The target is a PqqD family protein of the HPr-rel-A system from Massilia.

Target sequence: MSQFTAGDRPGFWRRPGPATLHYRQWQDEVVLFNDISGATHLLTLEALVVLEHMGTTATSETALAAVLREHFDVEDATLSDDVADLLGQLSSLDLIEPCPL

Starting antibody Fv, numbered sequentially along each chain: VH: QVQLVQSGAEVKKPGSSVKVSCKASGGTVNVRDSSWVRQAPGQGLEWMGWIMHILGLTNYAQKFQGRVIITADESSNTAYMELNSLKSEDTAVYYCAKQKFFLGLIFQPSVGYYLDIWGQGTMVTVSS VL: DIVLTQTPLSLPVSLGDQASISCRSSQSLVDSNGNTYLHWYLQKPGQSPKLLIYKVSKRFSGVPDRFSGSGSGTDFTLKISRVEAEDLGVYFCSQGIRLSKMTFGAGTKLELK

Predicted complex (target, then binder):
Amino acid sequence: MSQFTAGDRPGFWRRPGPATLHYRQWQDEVVLFNDISGATHLLTLEALVVLEHMGTTATSETALAAVLREHFDVEDATLSDDVADLLGQLSSLDLIEPCPL
Amino acid sequence: QVQLVQSGAEVKKPGSSVKVSCKASGGTVNVRDSSWVRQAPGQGLEWMGWIMHILGLTNYAQKFQGRVIITADESSNTAYMELNSLKSEDTAVYYCAKQKFFLGLIFQPSVGYYLDIWGQGTMVTVSS
Amino acid sequence: DIVLTQTPLSLPVSLGDQASISCRSSQSLVDSNGNTYLHWYLQKPGQSPKLLIYKVSKRFSGVPDRFSGSGSGTDFTLKISRVEAEDLGVYFCSQGIRLSKMTFGAGTKLELK
Repeated sequence: MSQFTAGDRPGFWRRPGPATLHYRQWQDEVVLFNDISGATHLLTLEALVVLEHMGTTATSETALAAVLREHFDVEDATLSDDVADLLGQLSSLDLIEPCPL
Repeated sequence: QVQLVQSGAEVKKPGSSVKVSCKASGGTVNVRDSSWVRQAPGQGLEWMGWIMHILGLTNYAQKFQGRVIITADESSNTAYMELNSLKSEDTAVYYCAKQKFFLGLIFQPSVGYYLDIWGQGTMVTVSS
Repeated sequence: DIVLTQTPLSLPVSLGDQASISCRSSQSLVDSNGNTYLHWYLQKPGQSPKLLIYKVSKRFSGVPDRFSGSGSGTDFTLKISRVEAEDLGVYFCSQGIRLSKMTFGAGTKLELK
């Protein structure tokens, strides 16, 4: 179940701290180095684009969908769900947090 | 209607450099994600490299590594390709094209792209 | 490097003919997610290339349904059910698998007999 109820829609997201993202392309993959946890994450380009676009201030799901459309071949009919899935997964890695603005 | 507009034709001497610009007109196409492809007279298409400016990533074909520099300017939404140490073999039409990557699964990285909008091409002639 | 071999290199036709162009890849173009990254471009005389078909069979916006793509793994085909004058030009297959080097076939020139 989503961590949000119908009456408490998160709508906005942010990175939990101001740390610079450290990632490198390794052949055909991109590896994110999490300086805070010490973990290493193998992420998609769209995850990195979302993280780079998102600051520590509130960023709407609509803005994140727009940046994905800008860089990727997206299907309009599924884009909202794809964004929600991506954000849920990034949140489960503690790379982003909901912002109740 | 969106178009990619490239800088005009250039005639260069061997050993010099050329810098071709690529800018979107009409609309909001982000050319800061772009690939560069060239076509020598009567020949096929040869990919040179791409940039994804938001991530600070560039990739160059091995043949051009060390001679090509692809950059982008965020404020003007303009991409550039600079080719140094020109030779007569570099005589070609140079195209910029908007690249689009496919979405992947978050733990299984996206692994493909295509070129959807191409510029009109810039003829670069290298002769003594 | 992934090599794409197109046949034929020249395809003379009459208007209204069916045309078929083959592209063979030196390596599989299927990723671990099951997607196949084989694309087709058309370069009309004096013009830049334009995307025609992507991911084997998906027509790009504005491409007429007389164009169809098919194939799997390493063997791919572009078909034109009824050739029109506006279809003349050079067709390139292309692969864009992974983040690195895109490659193109040598091209097939579709021309009037």

All structures and binding effects here are model predictions, and none has been measured.

Step 1 changes heavy Gly104 to Ser, Leu105 to Gly and Ser110 to Asn, and the result is predicted to bind better. In this CDR-H3 loop, Gly105 gains backbone hydrogen bonds to target Thr44 and Glu46, which leucine only grazed, while Ser104 keeps its predecessor's bond to Glu46. Asn110 reaches the backbone of target Asp28 and Leu45, where serine had no steady contact. The added bonds plausibly anchor the loop, and all three replacements enter the parent sequence.

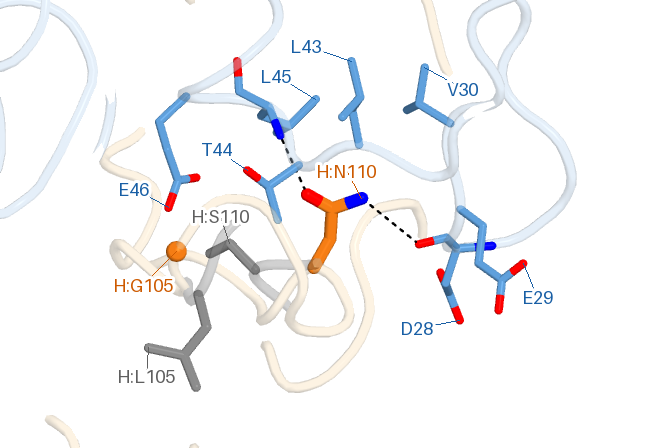
Heavy Ser110 to Asn and Leu105 to Gly near target Asp28, Thr44, Leu45 and Glu46, with old side chains gray, new ones orange and the target blue. Here and below, any dashes link polar atoms that lie close in one sampled model; the text counts only contacts that most of the models share.

In step 2, heavy Leu57 to Arg, Phe102 to Leu and Phe107 to Leu give a much weaker expected binder. Leu107 loses the ring's packing against target Gln89 and Leu93. Arg57 bonds to target Gln25, but heavy Asn59 stops doing so, perhaps cancelling the gain. Leu102 still rests on target Asp73.

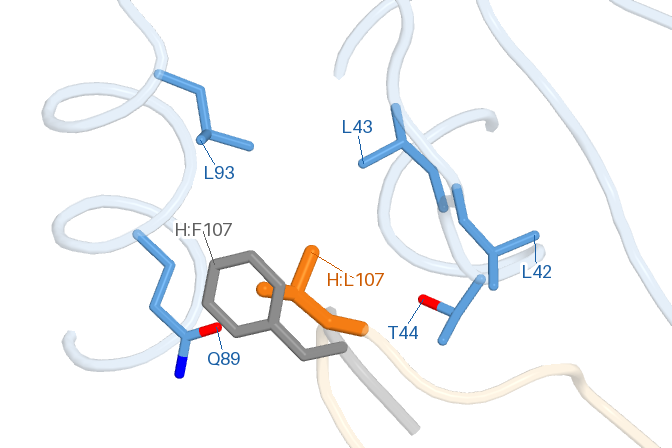
Heavy Phe107 to Leu beside target Gln89 and Leu93.

Step 3 takes heavy Asn30 to Lys, Gly56 to Met and Tyr114 to Phe, and predicted binding is worse. Lys30 and Phe114 still lie against target Glu70 and Asp73 respectively, but each loses its hydrogen bond, suggesting that these carboxylates favor well-placed donors. Met56 finds no lasting contact.

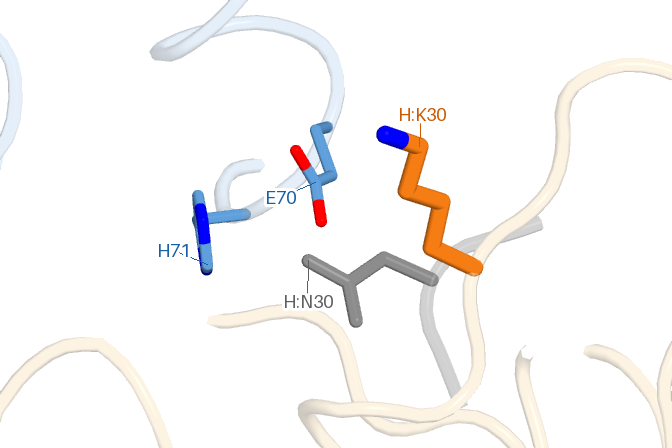
Heavy Asn30 to Lys near target Glu70 and His71.

With heavy Leu55 to Glu, Phe101 to Val and Leu103 to Trp, step 4 is predicted to bind far worse. Leu55 in CDR-H2 covered target Tyr23, Leu45, Leu48, Val49 and Glu52. Glutamate abandons this patch, probably because its charge suits neither the hydrocarbon nor Glu52. Val101 preserves the old contacts and Trp103 adds some, so position 55 is the likeliest cause.

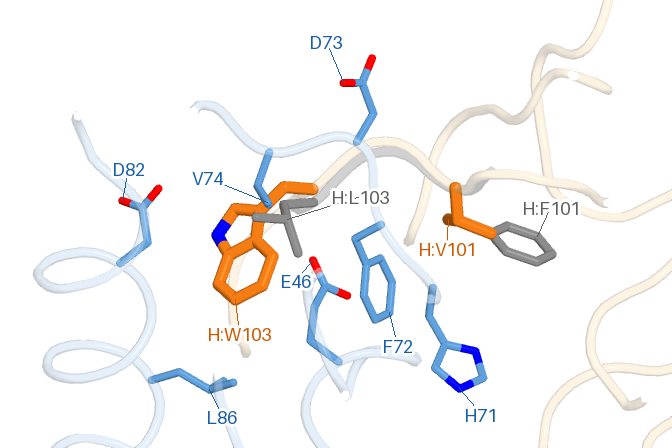
Heavy Leu103 to Trp and Phe101 to Val near target Glu46, Phe72, Val74 and Leu86.

Step 5 combines heavy Leu55 to Asn, heavy Leu57 to Pro and light Tyr54 to Arg, and is expected to be a weaker binder. Asn55 bonds to target Tyr23 but gives up leucine's packing, while Pro57 stays peripheral. A new salt bridge from light Arg54 to target Asp73 apparently cannot compensate.

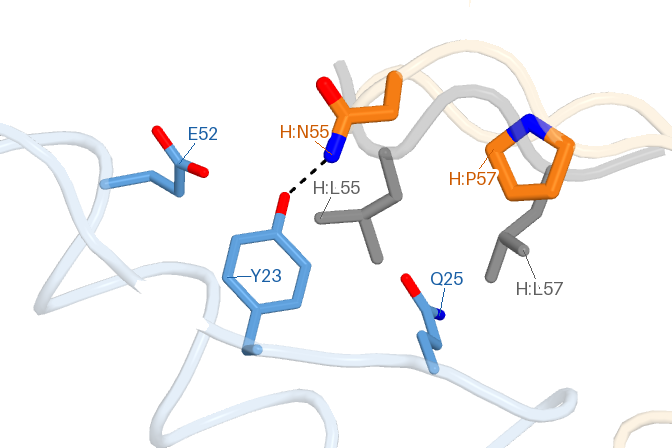
Heavy Leu55 to Asn and Leu57 to Pro near target Tyr23, Gln25 and Glu52, with the old binder overlaid on the new pose.

Heavy Arg32 to Tyr, heavy Asn110 to Ser and light Ser100 to Leu make up step 6, which is predicted to bind worse. The shorter Ser110 loses both bonds to the target backbone and the packing on Thr44. The other two positions had little contact to lose, which points toward asparagine's importance.

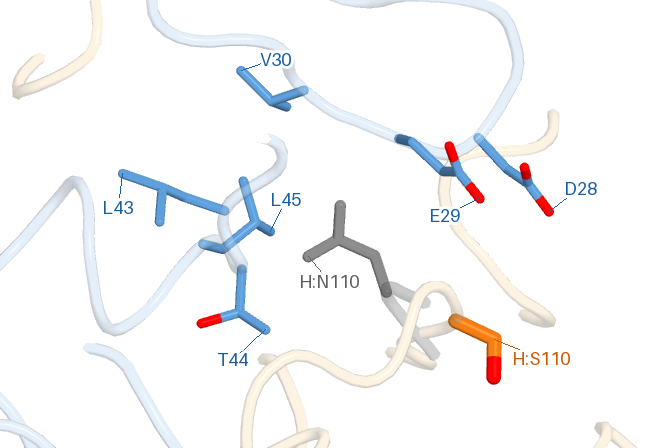
Heavy Asn110 to Ser near target Asp28, Thr44 and Leu45.

For step 7, heavy Asp33 to Ser, heavy Gly56 to Tyr and light Arg98 to Asn leave predicted binding about the same. Light Asn98 trades a salt bridge with target Asp28 for a hydrogen bond, so a neutral donor may suffice. Ser33 loses aspartate's hold on target His71 with no evident net cost, and Tyr56 only skims the surface.

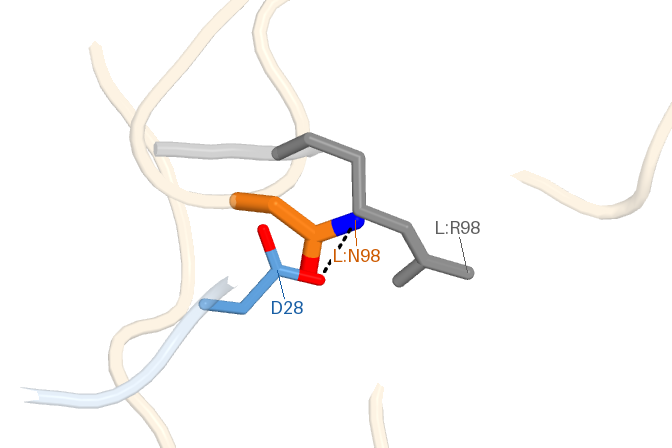
Light Arg98 to Asn beside target Asp28.

Step 8 introduces heavy Leu55 to Val, light Arg98 to His and light Leu99 to Asp, yielding a weaker expected binder. The shorter Val55 packs only on target Leu48 and Val49. In CDR-L3, His98 lets go of target Asp28, and Asp99 swaps packing and a backbone bond for a probably repulsive charge beside that aspartate.

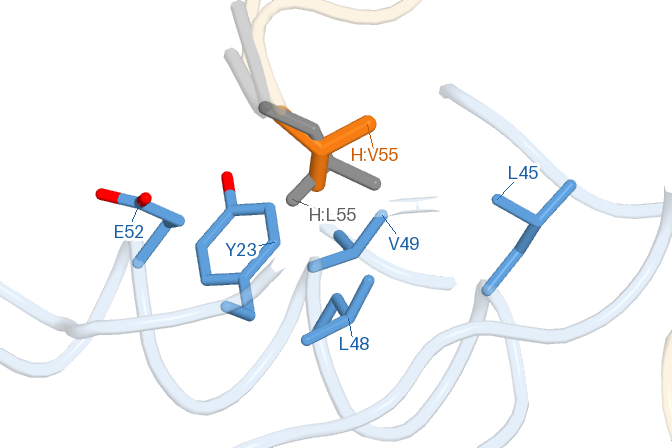
Heavy Leu55 to Val near target Tyr23, Leu45, Leu48 and Val49.

Step 9, with heavy Asn30 to Tyr, Ile54 to Ala and Phe101 to Trp, is predicted to bind worse. Tyr30 drops the hydrogen bond to target Glu70, and Ala54 seems too small to pack on target Val49 and His71 as isoleucine did. Trp101 merely reproduces phenylalanine's contacts.

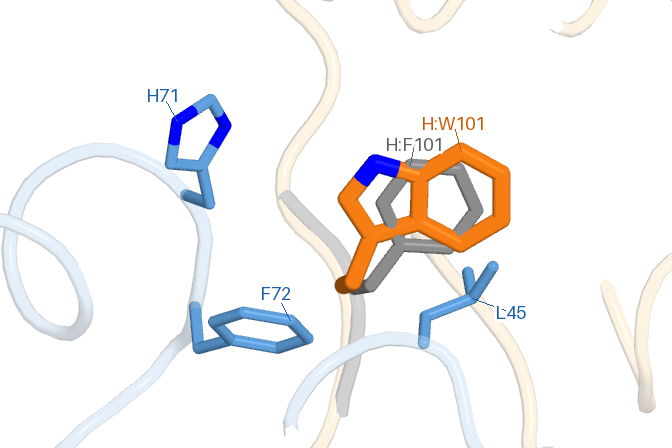
Heavy Phe101 to Trp against target Leu45, His71 and Phe72.

Changing heavy Asp33 to Ser, Leu57 to Val and Tyr114 to Ser in step 10 makes for a far weaker predicted binder. Ser114 loses both packing and hydrogen bonding with target Asp73. Val57 picks up target Tyr23, but the heavy Asn59 bond to Gln25 disappears. Ser33 again slips off target His71, but it was tolerated in step 7, so the other two replacements look more responsible.

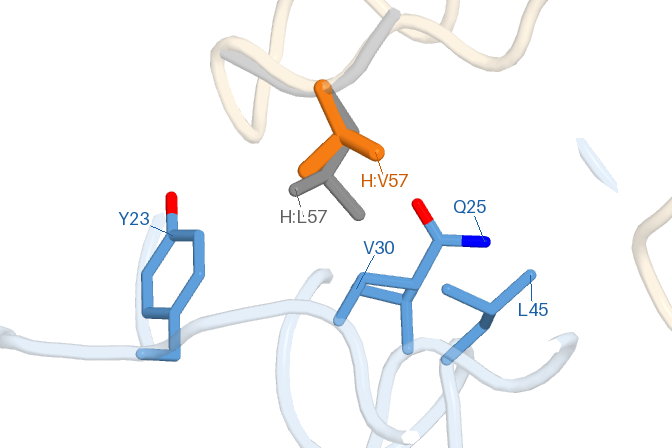
Heavy Leu57 to Val near target Tyr23 and Gln25.

Step 11 changes heavy Leu103 to Phe, Phe107 to Ile and Gln108 to His, and is expected to be a stronger binder. Phe103 keeps leucine's contacts and extends to target Leu68, Leu79 and Asp82, apparently filling a largely hydrophobic pocket. Ile107 adds packing on target Leu90 and backbone bonds to Thr44 and Gln89. Where glutamine hardly engaged, His108 bonds to target Glu29 and rests on Leu42. Their separate contributions are unknown, and all three join the parent sequence.

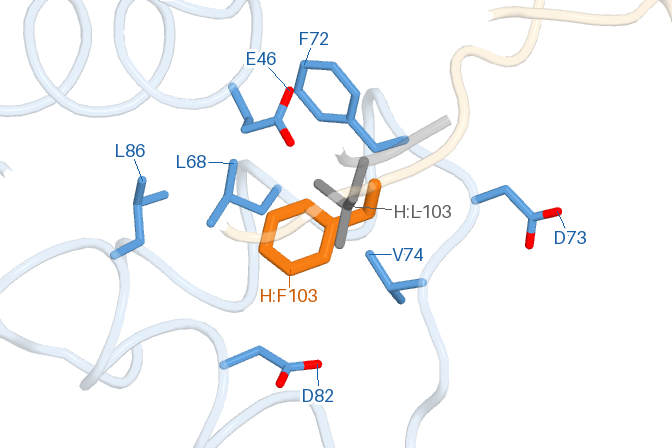
Heavy Leu103 to Phe among target Glu46, Leu68, Phe72, Val74 and Asp82.

In step 12, heavy Lys100 to Leu, His108 to Phe and Pro109 to Lys are predicted to bind about as well as the parent sequence, which is retained. Phe108 keeps target Leu42 but loses Glu29, Leu100 shifts from target Asp73 to Phe72, and Lys109 remains marginal. Extra packing by heavy Ile107 may offset the lost bond.

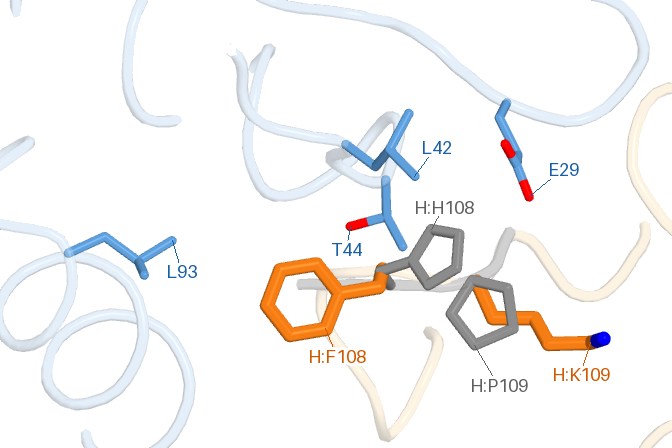
Heavy His108 to Phe and Pro109 to Lys near target Glu29, Leu42 and Thr44.

Step 13 takes heavy Ser34 to Pro, Ile107 to Gly and Asn110 to Ser, and predicted binding worsens. Gly107 and Ser110 lose all steady contact, probably freeing this stretch of CDR-H3 from target Thr44, Gln89 and their neighbors. Position 34 makes no lasting contact either way.

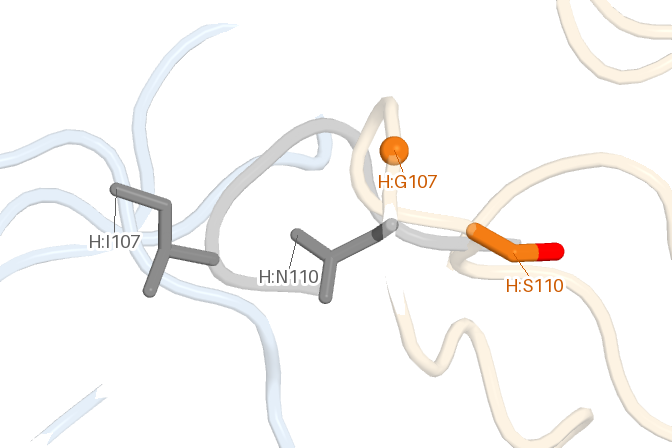
Heavy Ile107 to Gly and Asn110 to Ser, with the old binder overlaid on the new pose and no target residue near enough to draw.

Heavy Asn30 to Ser, Asp33 to Ser and Lys100 to Ile give a weaker expected binder in step 14. Both serines keep their hydrogen bonds, to target Glu70 and His71 respectively, and Ile100 adds packing on target Phe72. Packing on His71 and the light Arg98 salt bridge to target Asp28 are lost, but both went in step 7 too, so the contacts do not clearly explain the decline.

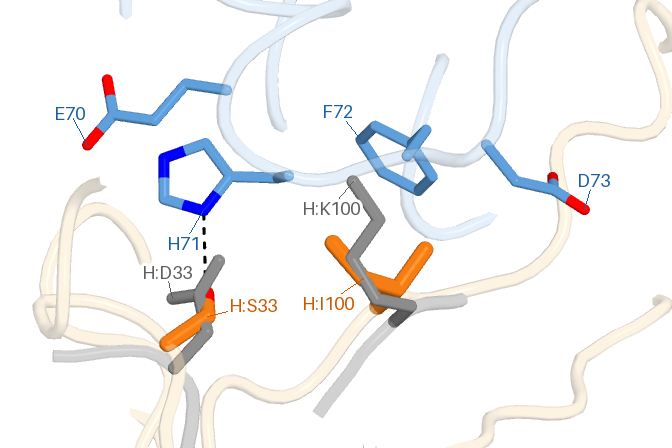
Heavy Lys100 to Ile and Asp33 to Ser near target His71, Phe72 and Asp73.

The best design carries the six replacements from steps 1 and 11, all in CDR-H3. It has a confidently modelled interface and is predicted to bind far better than the start.

Final sequence: VH: QVQLVQSGAEVKKPGSSVKVSCKASGGTVNVRDSSWVRQAPGQGLEWMGWIMHILGLTNYAQKFQGRVIITADESSNTAYMELNSLKSEDTAVYYCAKQKFFFSGIIHPNVGYYLDIWGQGTMVTVSS VL: DIVLTQTPLSLPVSLGDQASISCRSSQSLVDSNGNTYLHWYLQKPGQSPKLLIYKVSKRFSGVPDRFSGSGSGTDFTLKISRVEAEDLGVYFCSQGIRLSKMTFGAGTKLELK

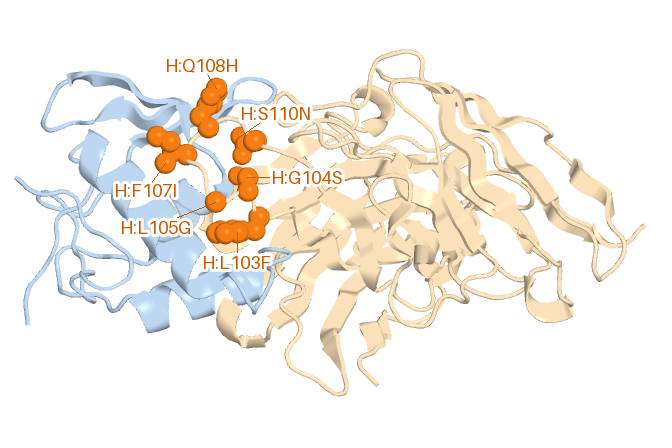
The final complex, with the target pale blue, the binder pale orange and replaced side chains as orange spheres.

Against this target, the predictions favor hydrophobic anchors of the right shape: heavy Leu55 on target Tyr23, Leu48 and Val49, heavy Ile54 on Val49 and His71, heavy Phe103 between Leu68, Phe72 and Val74, and heavy Ile107 on Leu90 and Leu93. They also favor heavy Gly105 and Asn110 bonding around target Thr44, and donors facing the target's acids: heavy Asn30 for Glu70, heavy Tyr114 for Asp73, and light Arg98 or Asn98 for Asp28. Heavy positions 100 and 108 appear more flexible in what they accept. The predictions discourage polar or shorter residues at heavy 55, leucine or glycine at heavy 107, serine at heavy 110 or 114, and an acid beside target Asp28. Because replacements came in threes, each single-position preference remains an inference.